# Nanobody contacts on RuvA from Nitratidesulfovibrio vulgaris

Target, the Holliday junction branch migration complex subunit RuvA: MIAYVEGRVAEISGNACVVVTEGGVGYEVHLPAHTLSRLPERGGQVAFHVRTEVREDALELFGFSTWDERQTFMVLTTISKVGARTALAILSQFRPDDLRRLVVEDDVLALTRVSGIGKKTAQHIFLELKYKLKVEDLPAGLVLAGGAAPGGVFRDALAGLGNLGYLEDEAAPVLKEVLKAEPDLDVAGALRAALKALARGR

Starting nanobody (VHH): QVQLVESGGGLVQPGGSLRLSCAASGFTFDEYAMTWVRQAPGKGPEWIAVIGYGGIVYRTDSTKGRFTISRDNAKNTLYLQMTSLKPEDTALYYCAKNSYYYFEIDYRGPGTQVTVSS

Structure prediction before any mutation:
């Protein structure tokens, strides 16, 4: 099982990179889109965390710049109807932190942005992620910041909308109206209501 | 080469506020989680908060919400806004880059001293 590869870029083709090690072995490594777009020119140094996927007639390597991405890829491939290609497509659209945010925010249908994932499949994947991405033992008593401090719900929800690609000028007025109508919403509730309102106003 | 340079510490009266900054260089800042850790004299290190590269926050309950971690990926800068400071907050505060293991510190800065005293 190959779990790590480092070397120089020899070729870049499609969604893959050929990495030549100091020992003279070239590995074809399939990459998420954001990792592919940040590759150096040929001859540049790269290093990846790798997952080896074995099929009946193929051995494929999938590479990630972070361990978190590699472990998230492995979790995704344990989900029914999610193979290595679908998992790579998900991680090309969503970093692991974005997937954790989707789970925290209960944003079930965000996964439909991935080509080949329909509404029913997105619901299935979301349910599995909800259980499989839970962080069970955080360092030194850290907890996920799920509830906003008084006066912080607007700021945290606005940051969440920005991370999802909405401009502040677009998001802030909508979020103000949402919290005015339902001032007791937590951050997740405010975010969901704002996303519904932003989708309608488009 | 990874560099982390903290600033904004100093002497402050109880009830005061400080904003710590950490200038980061030598790595792709928006690919890593970042951490604030403090260490008071004679005590072990205490994790204050972790912020993911996408902005998700994990924080300690021990500060009772008085401290807010944030980051600016465009400026490669990590922040800690501290309010309602107490004498027990006196410590050396370290900026840290997490490894590709999400909750593991890879590098830390030299730290900035915060002293809360009348």
């Amino acid at each position: 099982m190959i779990a790590y590869v480092e070397g120089r870029v020899a070729e870049i083709s499609g969604n893959a990179c050929v990495v030549v090690t100091e020992g003279g072995v070239g590995y074809e490594v399939h990459l998420p889109a954001h990792t592919l777009s940040r590759l150096p020119e040929r001859g540049g140094q790269v290093a990846f965390h790798v997952r080896t996927e074995v099929r009946e007639d193929a051995l494929e390597l999938f590479g990630f710049s972070t361990w978190d991405e590699r472990q998230t890829f492995m979790v995704l491939t344990t989900i029914s109807k999610v193979g290595a290609r679908t998992a790579l497509a998900i991680l090309s659209q969503f970093r692991p932190d974005d997937l954790r945010r989707l789970v925290v925010e209960d944003d079930v249908l965000a996964l439909t942005r991935v080509s080949g994932i329909g509404k029913k499949t997105a619901q299935h994947i979301f349910l599995e992620l909800k259980y499989k991405l839970k962080v069970e033992d955080l360092p030194a008593g850290l907890v996920l910041a799920g509830g906003a401090a008084p006066g912080g719900v607007f700021r945290d929800a606005l940051a969440g909308l920005g991370n999802l690609g909405y401009l502040e000028d677009e998001a802030a007025p909508v979020l103000k109206e949402v919290l005015k109508a339902e001032p007791d919403l937590d951050v997740a509730g405010a975010l969901r209501a704002a996303l519904k309102a932003l989708a309608r106003g488009r | 080469q990874v560099q982390l340079v903290e600033s904004g510490g100093g002497l402050v009266q109880p009830g005061g506020s400080l904003r710590l900054s950490c200038a980061a260089s030598g790595f792709t800042f928006d690919e890593y989680a970042m951490t604030w850790v403090r260490q008071a004299p004679g005590k072990g290190p205490e994790w204050i908060a972790v912020i993911g590269y996408g902005g998700i926050v994990y924080r300690t309950d021990s500060t009772k919400g008085r401290f807010t971690i944030s980051r600016d990926n465009a400026k490669n800068t990590l922040y800690l806004q501290m309010t309602s400071l107490k004498p027990e907050d006196t410590a050396l505060y370290y900026c840290a880059k997490n490894s590709y293991y999400y909750f593991e510190i890879d590098y830390r800065g030299p730290g900035t001293q915060v002293t809360v005293s009348s």

At the outset, the binder's CDR1 forms salt bridges with target R38. CDR2 lies against the target helix carrying D97, R100 and R101, and pairs backbone to backbone with target V143 and A145. CDR3 reaches target residues that include W67, D68, D97, L138 and P139.

All structures and binding outcomes here are computed, not measured. Numbering runs sequentially along each chain and follows no antibody scheme. Each candidate is built on and compared with the working design, the best so far, which is initially the starting nanobody.

## CDR contacts around target W67 and D97

Y53R replaces a CDR2 tyrosine that rests against target R95 and D97 and has a backbone hydrogen bond with D97. With Y53R in place, predicted binding is far weaker than for the working design. No reliable pose emerges. The ring may supply packing that arginine cannot, and a positive charge may sit poorly beside target R95.

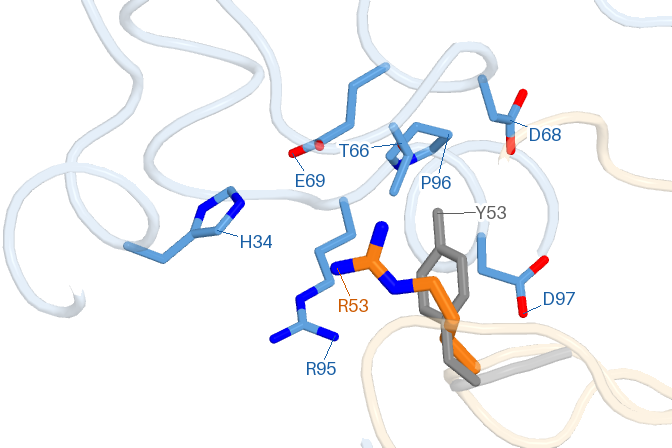
Y53R overlaid on the earlier pose near target D68, R95 and D97, with the old side chain gray, the new one orange and target residues blue. Here and below, any dashes link polar atoms that lie close in one sampled model; only those that persist from model to model count as bonds in the text.

T28Q and Y101M change a CDR1 threonine that grazes target R38 and a CDR3 tyrosine that leans on target W67. Relative to the working design, the pair seems to leave modelled complex formation unaffected. Q28 and M101 keep those same contacts, suggesting that W67 does not need an aromatic partner. Neither mutation is kept.

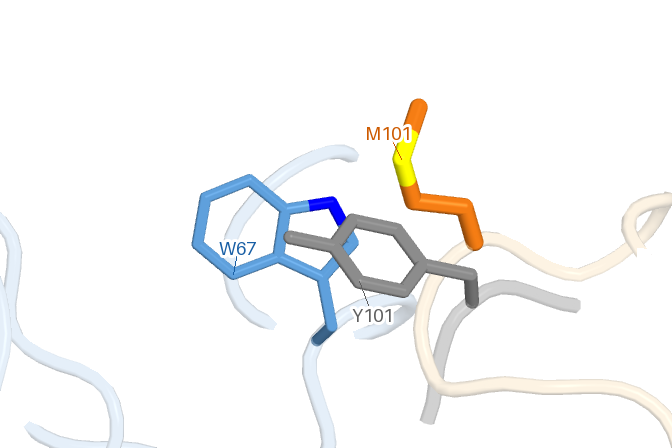
Y101M beside target W67.

G52Y and Y100S alter a CDR2 glycine at the edge of contact with target D97 and a CDR3 tyrosine lying against target H49, T66 and W67, its backbone bonded to that of D68. Predicted engagement of the target by this variant wanes sharply. The binder cannot be placed with confidence. Crowding at position 52, loss of the ring at 100, or both could be responsible.

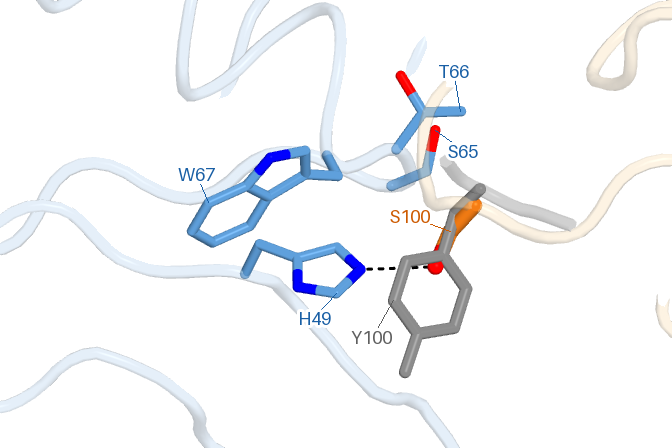
Y100S with target H49, T66 and W67.

R59A and F103I replace a CDR2 arginine that pairs with the backbone of target V143 and touches A145, and a CDR3 phenylalanine against target L138 and P139. Of the two, the working design and this variant, the better predicted binder is the working design, by a wide margin. The variant's pose is uncertain. Alanine can still form backbone bonds, so lost side-chain packing at either position is a plausible cause.

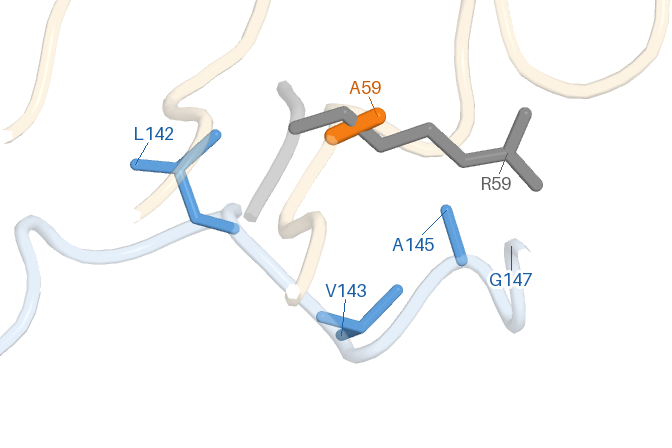
R59A alongside target L142, V143 and A145.

Y102R changes the CDR3 tyrosine that contacts target D68 and D97 and hydrogen bonds to D97. When it is introduced into the working design, computed binding is weakened. There is no dependable pose, but the result suggests that a positive charge near these acidic residues cannot make up for the tyrosine's shape and hydrogen bond.

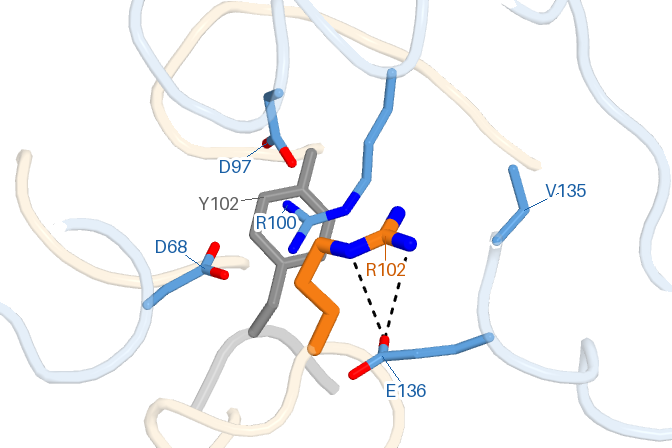
Y102R among target D68, D97 and R100.

G52K puts lysine where the binder's glycine only brushes target D97. With G52K in place, binding is expected to be much weaker than for the working design. The complex has no well-defined arrangement. As with G52Y, there may be too little room for a large side chain, even one with a complementary charge.

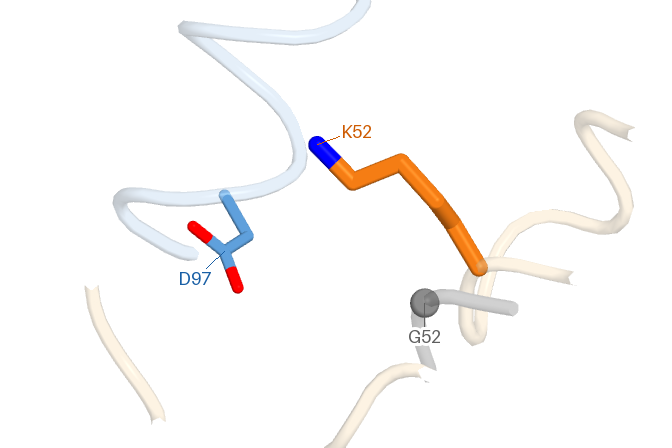
G52K next to target D97.

## The target's L138–L144 stretch and the CDR3 tyrosines

Y58L replaces a CDR2 tyrosine nestled against target L138, L142, V143 and L144. Relative to the working design, it appears to leave predicted complex formation about the same. The pose shifts, and L58 keeps all those neighbors except L142. Binder I56 gains target R101, while binder F103 loses target P139. This nonpolar patch apparently accepts an aliphatic side chain too, but the mutation is not carried forward.

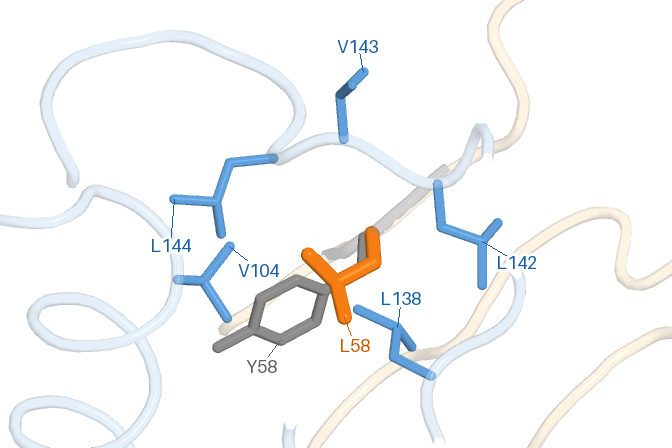
Y58L near target L138, L142, V143 and L144, with the old binder overlaid on the new pose.

Y102K removes the binder ring that meets target D68 and hydrogen bonds to D97. Modelled engagement of the target by this variant falls steeply. No trustworthy pose results. Like arginine, flexible lysine probably fails to reproduce the tyrosine's fit, though the contacts do not explain why it fares worse.

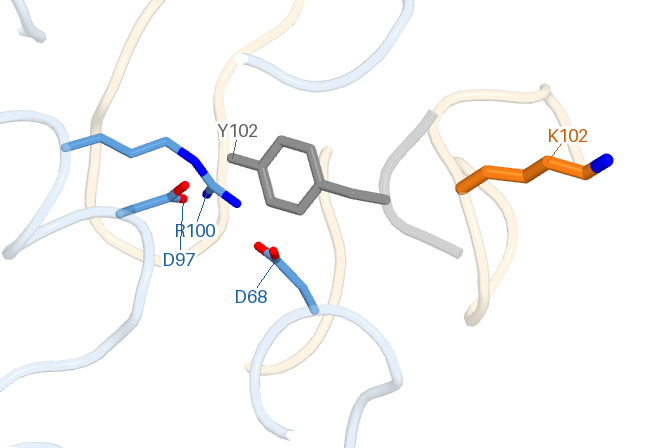
Y102K with target D68, D97 and R100.

Y101I and Y102L replace adjacent CDR3 tyrosines, one against target W67 and the other against target D68 and D97. Between the working design and this variant, the working design is predicted to bind better. The new contacts are unresolved. Leucine cannot supply a side-chain hydrogen bond to D97, which may matter, but branched isoleucine at 101 could also contribute.

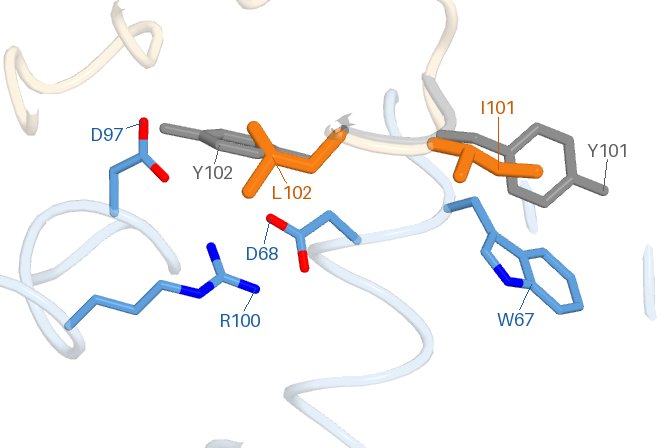
Y101I and Y102L near target W67, D68 and D97.

Y58F removes the hydroxyl from the binder ring on target L138 and L142 to L144, while Y102R again replaces the tyrosine bonded to target D97. When both enter the working design, predicted binding is weakened. The pose is indeterminate. The loss resembles that of Y102R alone, so the arginine may be enough to account for it.

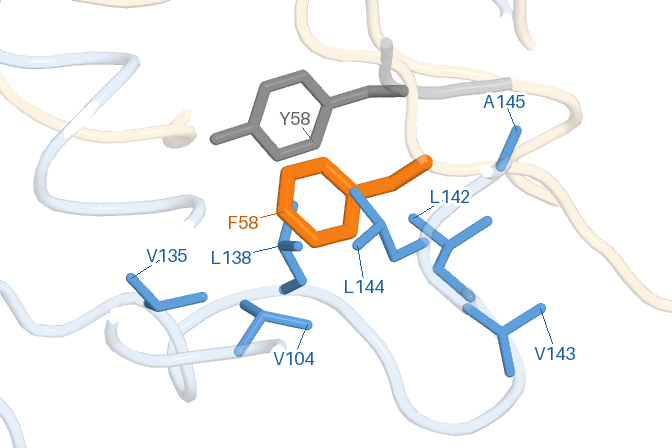
Y58F among target V104, L138, L142 and L144.

Y58F next comes with Y100F, removing hydroxyls from the binder ring on the target's L142 to L144 strand and the one against target H49, T66 and W67. With both in place, predicted binding is far stronger, and this candidate becomes the working design.

The pose shifts. F58 holds the strand and reaches target V104, while F100 leaves its old partners, including the D68 backbone, for target Q71, V75 and L133. Binder E31, I56 and Y101 gain target W67, R101 and L133, respectively. Rings without hydroxyls are easier to bury against nonpolar residues, which may explain the gain, although neither mutation can be credited alone.

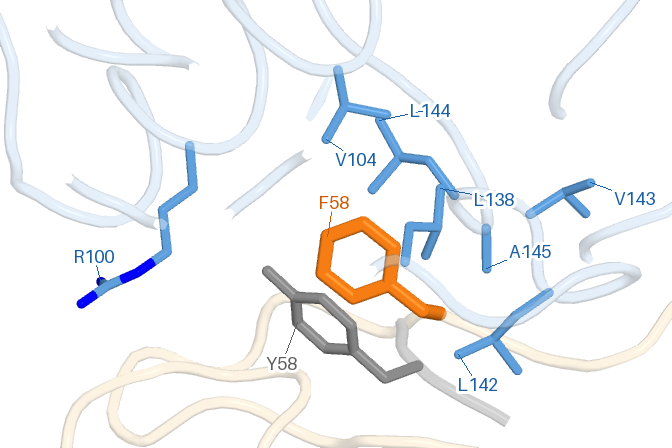
Y58F with target V104, L142, V143 and L144.

## CDR2 and CDR3 along the target's helices and strand

I56A shortens a CDR2 isoleucine touching target D97, R101 and L144, and F103Y adds a hydroxyl to the CDR3 ring now surrounded by target V135, D137, L138, P139 and L142. Relative to the working design, the pair seems to strongly disfavor modelled complex formation. No convincing pose is found. Alanine may leave a gap, or the hydroxyl may be hard to accommodate in mostly nonpolar surroundings.

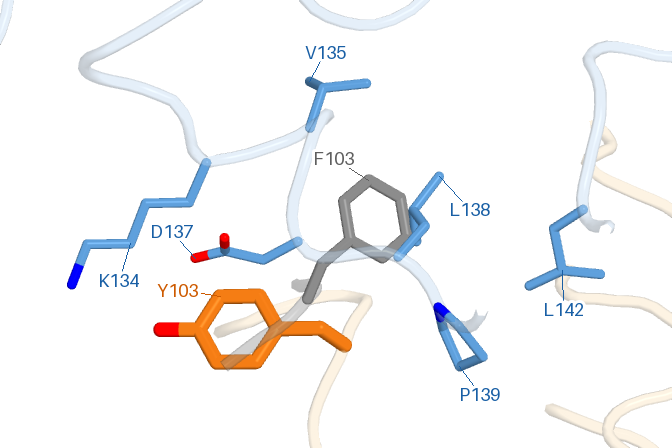
F103Y among target V135, D137, L138, P139 and L142.

I56M changes only that binder isoleucine between target D97, R101 and L144. Predicted engagement of the target by this variant intensifies, and I56M joins the working design. M56 retains those contacts and adds target R100. Its longer, flexible side chain probably fits better along the nonpolar stems of the arginines while still reaching the strand.

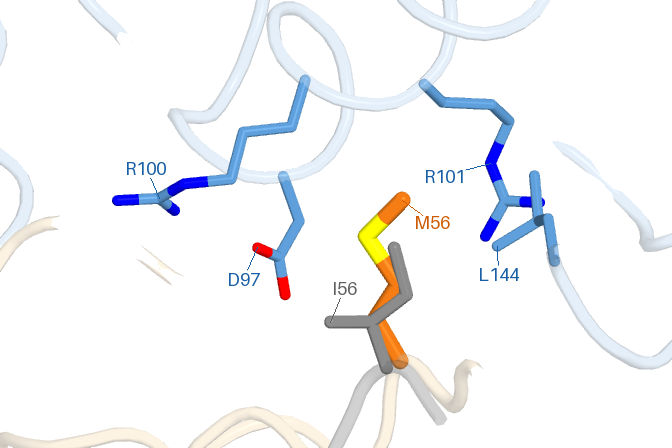
I56M with target D97, R100, R101 and L144.

F58R and F100A replace the binder ring on target V104, L138 and L142 to L144, and the one on target Q71, T72, V75 and L133. Of the working design and this variant, the working design is by far the better predicted binder. The variant has no credible placement. A charge in one hydrophobic patch and a cavity at the other could each be costly.

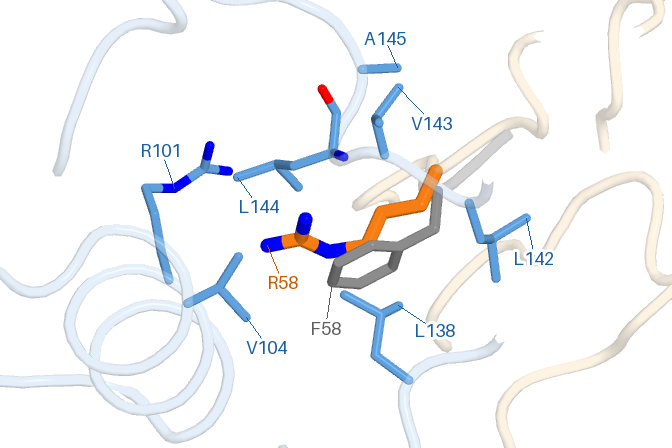
F58R overlaid on the earlier pose near target V104, L138, L142 and L144.

R59S and Y102E alter the binder arginine alongside target V143 and A145, and the tyrosine that bonds to target D97 and now also touches R100. When they are introduced into the working design, computed binding is greatly weakened. The new contacts cannot be assigned reliably. Glutamate may be repelled by D97, and serine may lose packing against A145.

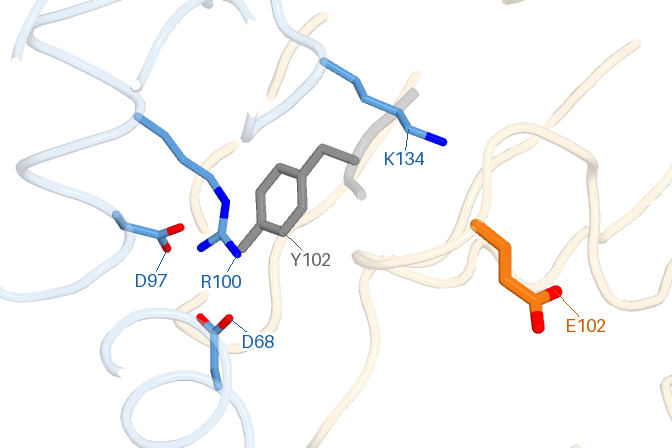
Y102E overlaid on the earlier pose near target D68, D97, R100 and K134.

F100T puts a small polar residue in place of the CDR3 ring seated on target Q71, T72, V75 and L133. With F100T in place, predicted binding is far weaker than for the working design. The pose shifts, and T100 touches target T66 instead. Binder E31 loses target W67, F58 loses target V104, and D61 loses its backbone bond to target G141.

Some starting contacts return: binder D30 and E31 form salt bridges with target R38, and D30 has a backbone hydrogen bond with target R95. These apparently cannot compensate, suggesting that F100 anchors the more favorable pose.

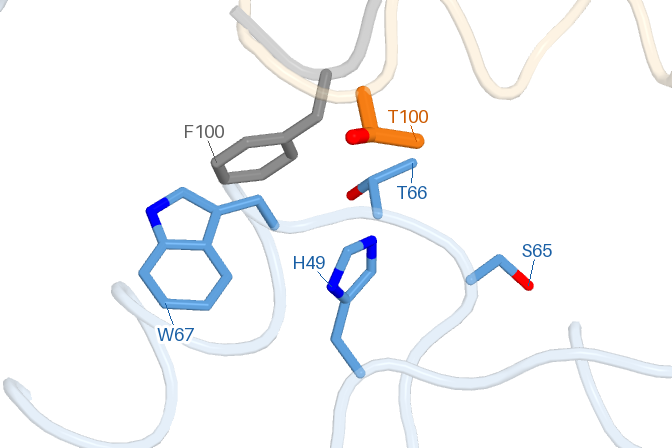
F100T near target H49, S65, T66 and W67, with the old binder overlaid on the new pose.

## The whole interface

The best design overall carries I56M, Y58F and Y100F, and is predicted to bind far better than the start, with a confidently modelled interface.

Final nanobody: QVQLVESGGGLVQPGGSLRLSCAASGFTFDEYAMTWVRQAPGKGPEWIAVIGYGGMVFRTDSTKGRFTISRDNAKNTLYLQMTSLKPEDTALYYCAKNSFYYFEIDYRGPGTQVTVSS

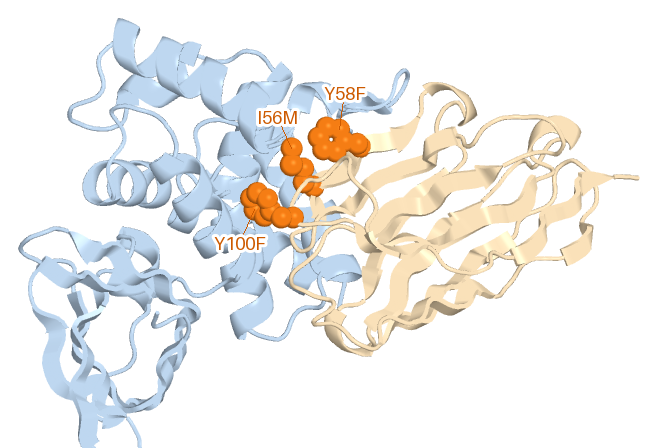
The final complex, with the target pale blue, the binder pale orange and the side chains changed by I56M, Y58F and Y100F as orange spheres.

The predictions favor hydrophobic packing at several neighboring sites. Binder position 100 suits phenylalanine against target V75 and L133. Position 58 suits a nonpolar side chain on the target strand, with phenylalanine in the best design and leucine tolerated in the starting one. Position 56 prefers methionine to isoleucine, spanning target R100, R101 and L144.

They also favor keeping binder Y102 for its hydrogen bond to target D97, along with binder Y53 and G52. Binder F103 on target L138 and P139 and binder R59 in the backbone pairing look worth keeping, though both are tested only in double mutations. The things to avoid are bulk at binder position 52, a small residue at 100, and charged replacements for the interface rings, even where an opposite charge lies nearby on the target.